# An antibody Fv against an RTX toxin-activating acyltransferase

Let's begin with the surface our binder covers. It belongs to an RTX toxin-activating lysine-acyltransferase from Alphaproteobacteria, and it consists of a largely hydrophobic strand, helices rich in charged side chains, and neighboring loops.

Here is the target: MKPFGLDGSPALDPDEFGQYLGLAGWLITMSKDHRDLPMTFLDERILPAILLKQFRLFRKGKAPIAFLTWATVSGAAQEKFEQSSGKPELMDWRSGSKLLVVDCVSPFGPEEKIKANFLKTMRKPG

And here is the starting antibody Fv: VH: QITLKESGPTLVKPTQTLTLTCTVSGFSLTDYDVNWIRQPPGKALEWLGVIKGSGRKYYNAAFMSRLTITKDNSKNQVVLTMNNMDPVDTATYYCARPLGFFIDRGFGYWGQGTLVTVSS VL: DIQMTQSPSSLSASVGDRVTITCKASQDIHYLLAWYQQKPGKAPKLLIYDAGRRHTGVPDRFSGSGYGTDFTFTISSLQPEDIATYFCQQYLDLPQTFGQGTKLEIK

The predicted pose of the binder on its target:
């Protein structure tokens, strides 16, 4: 049980955390690009994003269709995210100012469309 | 050492089907996407399509009706098939791989290219 | 489709000159832009990715900048071996698209 998240906000409820992990896991099992990755993929690249609330769940109606994670990185931290041998640490997810889409699980269409949609919402007017 | 090499015919007659093979080395086709890109003489590069590590395929809509990309992971080969060739399809054809494993950062590795001429 | 408009189409400069090439995207691509060098008869070579990050082994005289729709590629001090065609590429969305290129010549 944790009273606060890593950014000083209230931590996710354990049930809420489990729900997001479950939805991400389900989408991963449906994705040809992700379903055969090792379980450490979840531990190193999905769980930290959920803990930090640096993820976006895409839906069509009630059905989840994609799960995307992002970070704000330094150049050194970006290297850790890019390589299969890289092991990002929790601090790397907020290590700089560059917005990086880390993973995009999109079993029903090209991830590029999901990323484009996400990035549009991150560029706010005004 | 990561390499890609295109092979196939250099002359094709109009209406015939072009088949090109990209043979790769130094990486696994189950891990990385392979893209096909062409360049008409003196003109801009045109992205044709991609076959992903998983085998999922996406094509440029302009070519989708006559374009097929397949692969054989065990032979390290990616095959481009383009039907109904026309003289305007004369171009150098490249296969290329993205720079990154998890995060795409442009095409870091290219084959040498093969010029395909379409004429009678 | 995202259109990439590059200028100038050709450029003539002297060794030692600063060379600037621009690329405009028809819509916001954030930083998802690469620059390539292509010499006659050769495959493209990646120089810059993510708008401003040099690929491994690329000399410091090559740089890129920009965000959104307007991007700049710069050679700070032109060398004889830099004679080539240079072009940009967006990788935000499919189909991935390329600028038409800038042919760089020595005076």
């Amino acid at each position: 049980m944790k009273p606060f998240g890593l950014d000083g906000s209230p931590a996710l409820d354990p049930d809420e955390f489990g729900q997001y992990l479950g939805l991400a896991g389900w989408l991963i099992t449906m994705s040809k690009d992700h379903r055969d990755l090792p379980m450490t993929f979840l531990d190193e690249r999905i769980l930290p994003a959920i803990l930090l609330k640096q993820f976006r769940l895409f839906r069509k109606g009630k059905a989840p269709i994609a799960f995307l994670t992002w970070a704000t990185v330094s150049g050194a931290a970006q290297e850790k995210f890019e390589q299969s041998s890289g092991k990002p640490e929790l601090m790397d997810w907020r290590s700089g100012s560059k917005l990086l889409v880390v993973d995009c699980v999109s079993p029903f269409g090209p991830e590029e469309k999901i990323k484009a949609n996400f990035l549009k919402t991150m560029r706010k007017p005004g | 050492q990561i390499t890609l090499k295109e092979s196939g015919p250099t002359l094709v007659k109009p209406t015939q089907t072009l088949t090109l093979t990209c043979t790769v080395s130094g990486f696994s086709l189950t891990d990385y996407d392979v893209n096909w890109i062409r360049q008409p003489p003196g003109k801009a590069l045109e992205w044709l399509g991609v076959i992903k590590g998983s085998g999922r395929k996406y094509y440029n809509a302009a070519f989708m009706s006559r374009l097929t990309i397949t692969k054989d992971n065990s032979k390290n080969q990616v095959v481009l098939t383009m039907n109904n060739m026309d003289p305007v399809d004369t171009a150098t054809y490249y296969c290329a791989r993205p720079l990154g494993f998890f995060i795409d950062r442009g095409f870091g590795y290219w084959g040498q290219g093969t010029l395909v001429t379409v004429s009678s | 489709d995202i259109q990439m408009t590059q200028s100038p189409s050709s450029l003539s400069a002297s060794v030692g000159d600063r060379v600037t090439i621009t690329c405009k995207a028809s819509q916001d691509i954030h930083y998802l832009l690469a620059w390539y060098q292509q010499k006659p008869g050769k495959a493209p070579k990646l120089l810059i990715y993510d708008a401003g990050r040099r690929h491994t082994g690329v000399p410091d005289r090559f740089s890129g900048s920009g965000y959104g729709t307007d991007f700049t590629f710069t050679i700070s001090s032109l060398q004889p071996e830099d004679i080539a065609t240079y072009f940009c590429q967006q990788y935000l969305d499919l189909p991935q698209t390329f600028g038409q290129g800038t042919k760089l010549e020595i005076k």

None of these binders has been made or assayed; every structure and every effect on binding is a prediction. Numbering runs sequentially along each chain. Binder residues always carry VH or VL, and residues without a prefix are the target's. Each mutant is built on the best design so far and compared with it.

## Loops around the interface

We start with VL H30->W. This histidine, in CDR-L1, rests against L119 and hydrogen-bonds to its backbone. Computed binding goes down sharply, so we keep the starting design. The mutant cannot be placed reliably on the target, and I can only suggest that tryptophan's double ring is too bulky here.

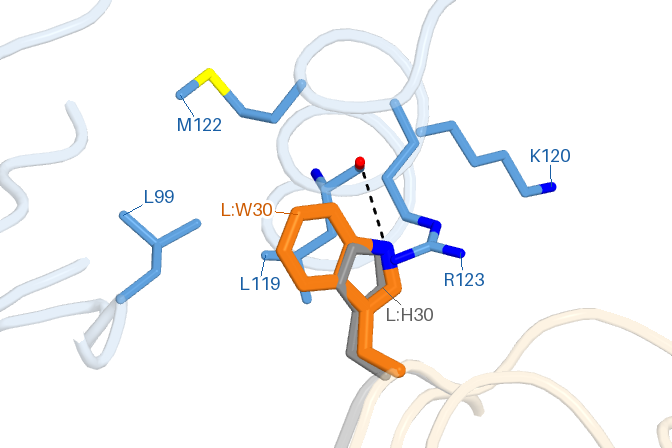
VL H30->W near L119, K120 and R123, with the old side chain gray, the new one orange and target residues blue. Here and below, any dashes link polar atoms that lie close in one sampled model; the description keeps to bonds found in a majority of the models.

Now take a pair, VH S54->N / VL L92->R. The serine touches K32 and hydrogen-bonds to the target's D33, while the leucine lies against A116. Together the mutations are predicted to impair binding severely, and neither stays. No dependable complex emerges. Arginine may suit the small, nonpolar A116 poorly, or asparagine may crowd the target's loop, but this mutant cannot separate the two.

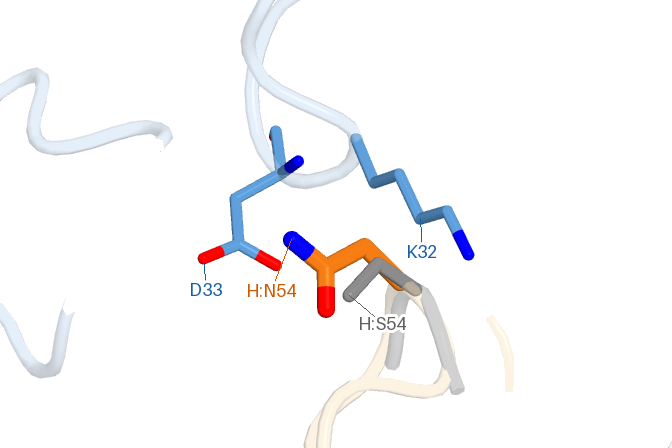
VH S54->N beside the target's K32 and D33, with the mutant laid onto the earlier design's pose.

Consider VH F101->R / VL Q96->F. The phenylalanine, in CDR-H3, touches S84; the glutamine, in CDR-L3, has no lasting partner on the target. Computed binding goes up a long way, and this becomes the best design so far.

VL F96 now lies against E112, whereas VH R101 only grazes the target's D33 and L37. Elsewhere, VH K52 gains salt bridges to E111 and E112, although VH D33 comes close to the like charge of E112. VH R56 lets go of K32, and VH F102 of R45 and Q83. A better fit against the two glutamates may explain the gain, but we cannot credit either mutation alone.

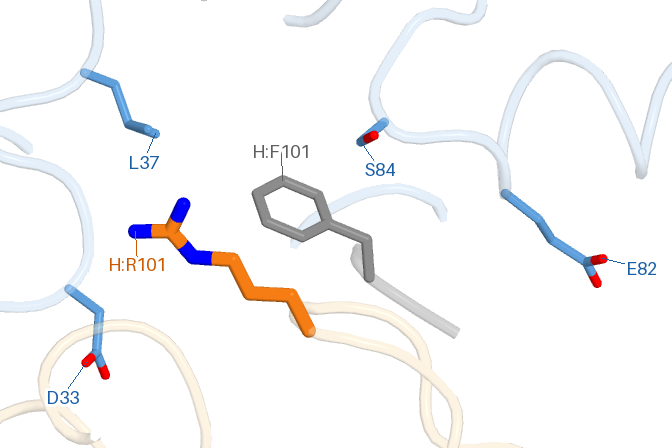
VH F101->R with the target's D33, L37, E82 and S84.

## Along the strand and the helix from E111 to K120

Next comes VL Y31->M. This tyrosine lies against K98 and L99 on the strand and hydrogen-bonds to the backbone of L99. The change is predicted to impair binding greatly, so tyrosine stays. There is no trustworthy structure to inspect, but methionine has neither the flat ring nor the hydroxyl, and probably cannot hold the strand in the same way.

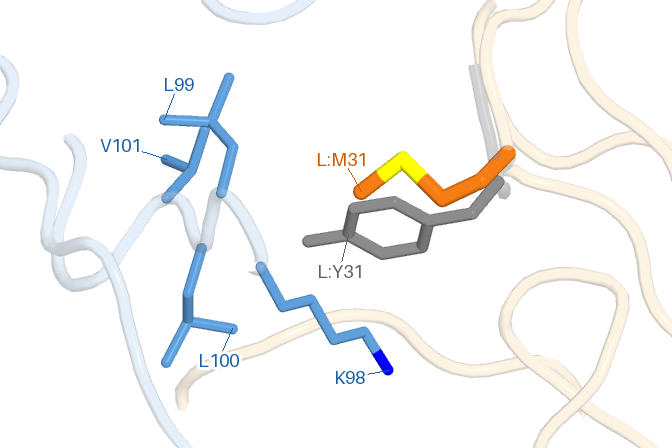
VL Y31->M beside the strand from K98 to V101.

One residue back, we have VL H30->Y. In the best design so far, the histidine simply leans on L119. Computed binding goes up, and we carry the tyrosine forward. It keeps L119, reaches R123 and hydrogen-bonds to the backbone of K120. Meanwhile VL Y49 picks up E82, and VL L94 loses P110. A single ring with a polar tip seems to offer useful reach without the width of tryptophan.

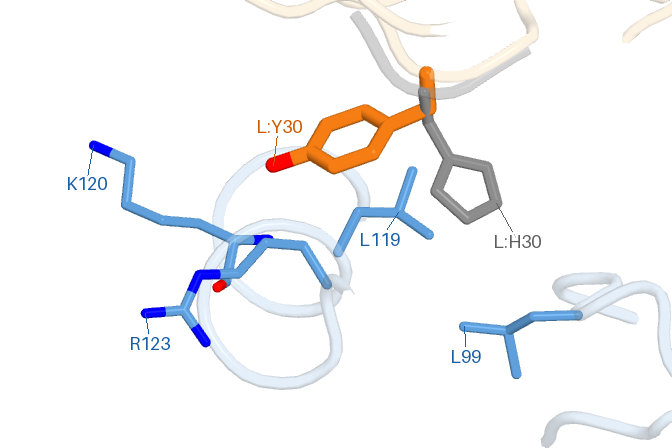
VL H30->Y among L99, L119, K120 and R123.

What about reversing a charge, with VH D104->K? This CDR-H3 aspartate forms a salt bridge with K115 but also sits near the negative E112. The reversal is predicted to improve binding, and it joins the best design so far. The lysine pairs with E111, while the contacts of VL Y30 with R123 and VL Y49 with E82 drop away. One salt bridge replaces another, so the benefit plausibly comes from removing repulsion beside the glutamates.

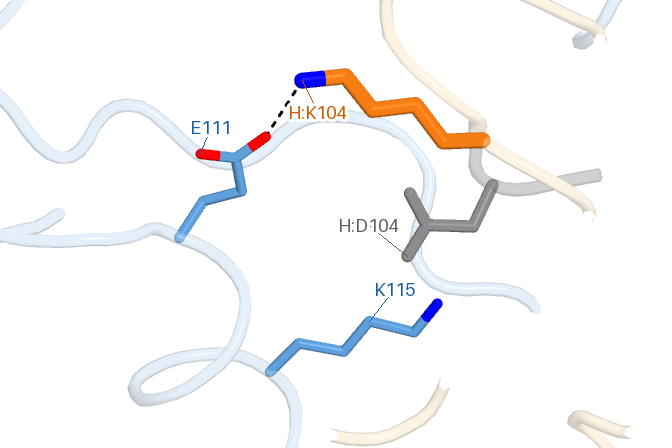
VH D104->K with E111 and K115.

With VL Y91->R, we change a CDR-L3 tyrosine that has no persistent contact with the target. Computed binding falls steeply, and the mutant is set aside. Arginine finds no partner either, but the binder shifts: VL Y31 loses K98, and VH R56 loses its contact with F108. The tyrosine may be supporting the loops that do the touching.

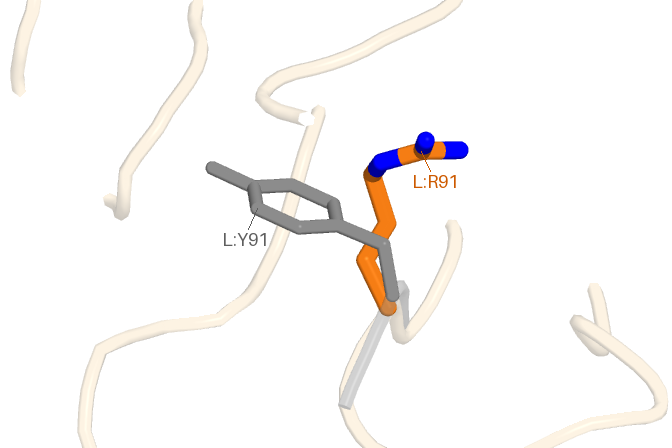
VL Y91->R, with the old binder laid onto the new pose and no target residue close enough to draw.

## CDR-H2, CDR-L2 and the strand

Over in CDR-H2 is VH S54->Y. At this stage, the serine's backbone hydrogen-bonds to the target's D33. The mutation is predicted to impair binding heavily, and serine remains. Tyrosine merely brushes D36, while VH R56 loses F108 and VL R53 loses a hydrogen bond to the backbone of G75. Perhaps the large ring disturbs how the whole Fv sits.

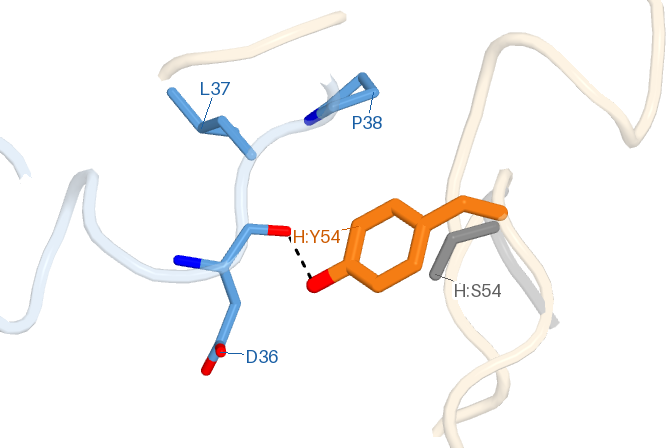
VH S54->Y near D36, L37 and P38, with the old binder laid onto the new pose.

Turn to CDR-L2 and VL D50->Y. The aspartate lies against K98, forms a salt bridge with it and hydrogen-bonds to Q78, though it is also near the negative E82. Computed binding goes far down, so we retain aspartate. The mutant's placement is uncertain. Presumably the pairing with K98 is worth more than any relief from E82, and a ring may not fit.

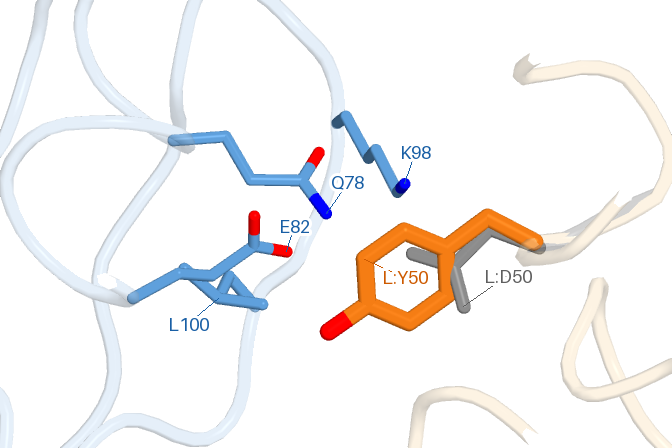
VL D50->Y near Q78, E82 and K98, with the mutant laid onto the earlier design's pose.

Now both chains change, in VH I103->L / VL Y30->L. The isoleucine nestles among F81, E82, L100 and V102; the tyrosine holds L119 and the backbone of K120. This pair is predicted to impair binding greatly and is dropped. We get no reliable view of its contacts. Leucine cannot make the tyrosine's hydrogen bond, and it branches differently from isoleucine, so either mutation could be responsible.

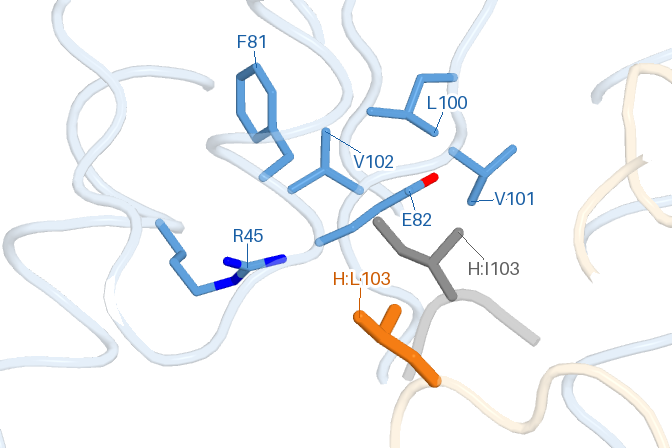
VH I103->L among F81, E82, L100 and V102.

VL D50->E keeps the charge that pairs with K98, while lengthening the side chain that bonds to Q78. Computed binding goes down dramatically, and aspartate stays. With no convincing arrangement for the complex, the reason is an inference, but glutamate and tyrosine together suggest that this site needs a short side chain and that charge alone is insufficient.

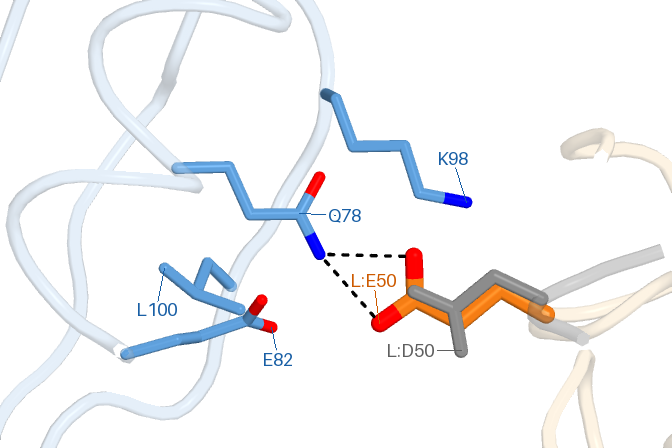
VL D50->E with Q78, E82, K98 and L100.

We return to the serine whose backbone bonds to the target's D33, with VH S54->H. The result is a large drop in computed binding, and we keep serine. Histidine does settle against the target's K32 and D33, and VL R53 trades its bond to G75 for a salt bridge with E79. Those contacts don't explain the loss, although both rings tried here point toward a preference for something small.

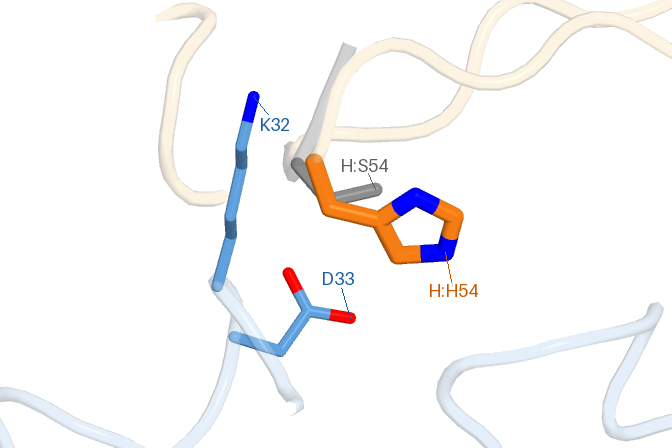
VH S54->H beside the target's K32 and D33.

Back on the strand, VL Y31->L replaces the tyrosine that covers K98 and bonds to the backbone of L99. Leucine is predicted to impair binding severely, so it is not kept. It hardly reaches K98, and the bond to L99 is gone. VL D50 also loses its packing against K98, and VL R53 moves its hydrogen bond from G75 to Q78. As with methionine, hydrophobicity alone seems a poor substitute for a ring and a hydroxyl.

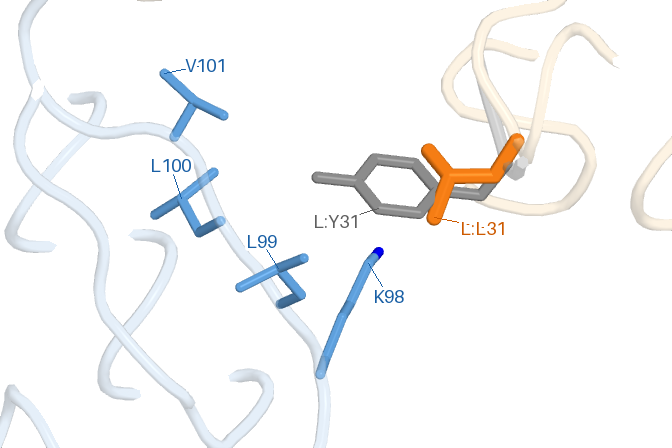
VL Y31->L alongside K98, L99, L100 and V101.

## CDR-L3 and the stretch from P110 to A116

In VL L94->F, the leucine being replaced rests on E112. Computed binding goes down by a wide margin, and leucine remains. Phenylalanine still touches E112, but look at VH I103: it leaves F81, E82 and L100 for V101 and D103. VL Y30 also gains packing against K120. The larger ring may be displacing CDR-H3 from its hydrophobic seat.

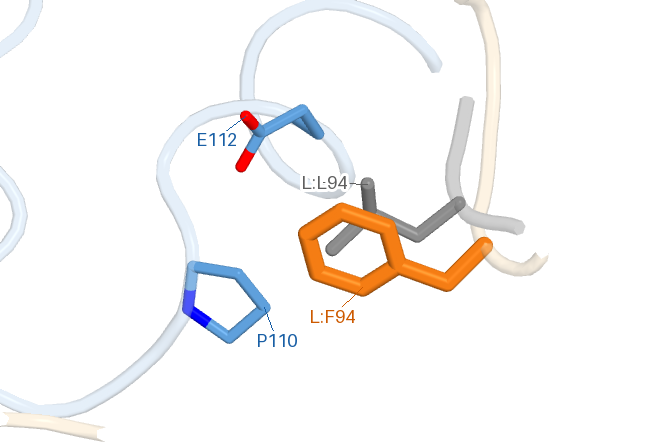
VL L94->F next to P110 and E112.

Then we have VH Y58->L / VL D93->E. The tyrosine sits against P110, and the aspartate forms a salt bridge with K113. The pair is predicted to impair binding, plainly though less drastically, and neither is carried forward.

The leucine has no steady partner, and the glutamate lies against E112 instead of pairing with K113. The binder shifts, with VH K52, VH S54 and VH R56 gaining contacts to the target's D33 while VH K52 loses its bridge to E111. Those gains apparently fail to repay the losses, though we cannot divide the blame.

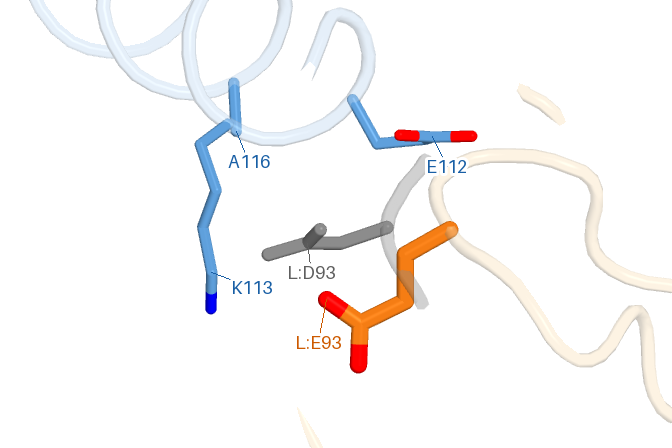
VL D93->E with E112, K113 and A116.

Next door, VL L92->K changes the leucine that covers A116. Computed binding drops sharply, so leucine stays. No well-defined complex is predicted. Lysine would put a positive charge against a nonpolar spot on a helix already carrying K113 and K120, a likely mismatch that also fits the earlier pair containing arginine here.

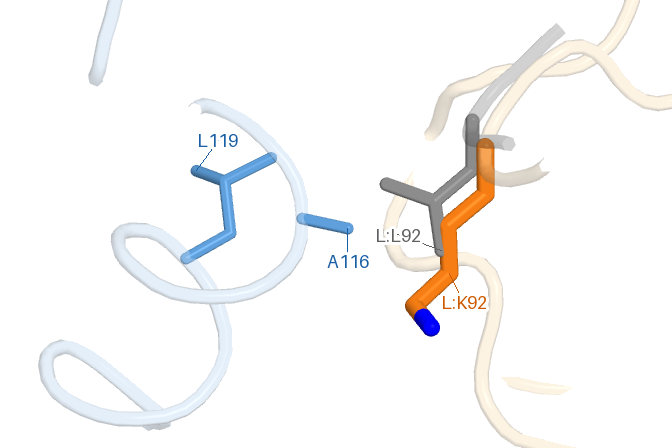
VL L92->K near A116 and L119, with the mutant laid onto the earlier design's pose.

## The whole interface

The best design overall carries VH F101->R / VH D104->K / VL H30->Y / VL Q96->F. Its computed binding is far above that of the start, and its interface is predicted with confidence.

Here is its sequence: VH: QITLKESGPTLVKPTQTLTLTCTVSGFSLTDYDVNWIRQPPGKALEWLGVIKGSGRKYYNAAFMSRLTITKDNSKNQVVLTMNNMDPVDTATYYCARPLGRFIKRGFGYWGQGTLVTVSS VL: DIQMTQSPSSLSASVGDRVTITCKASQDIYYLLAWYQQKPGKAPKLLIYDAGRRHTGVPDRFSGSGYGTDFTFTISSLQPEDIATYFCQQYLDLPFTFGQGTKLEIK

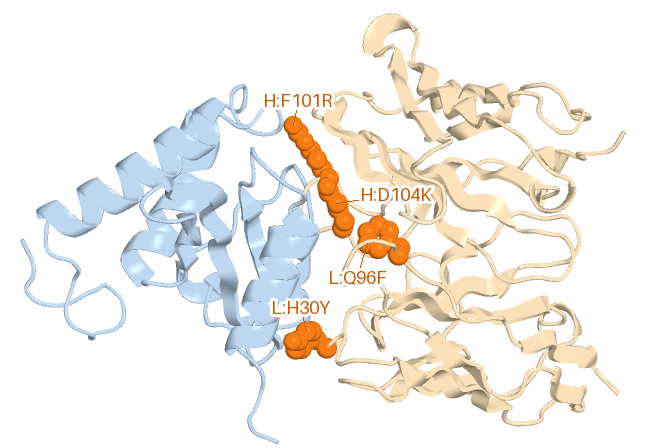
The whole final complex, with the target pale blue, the binder pale orange and side chains that differ from the start as orange spheres.

So what does this target want? Around the strand, the predictions favor tyrosine at VL 31 to bond to the backbone of L99, and a short acid at VL 50 for K98 and Q78. VH I103 fills the hydrophobic patch at F81, L100 and V102, with VH R105 pairing with E82 beside it.

Along the helix, they favor positive charge facing E111 and E112, from VH K52 and VH K104. Further on come VL D93 for K113, a nonpolar VL L92 over A116, and tyrosine at VL 30 for L119 and the backbone of K120. VH R101 and VL F96 are favored as a pair.

The predictions argue against extra bulk at VH 54, VL 50 and VL 94, tryptophan at VL 30, loss of the tyrosine at VL 31, and positive charge at VL 92. They also favor keeping VL Y91, even though it makes no steady contact with the target.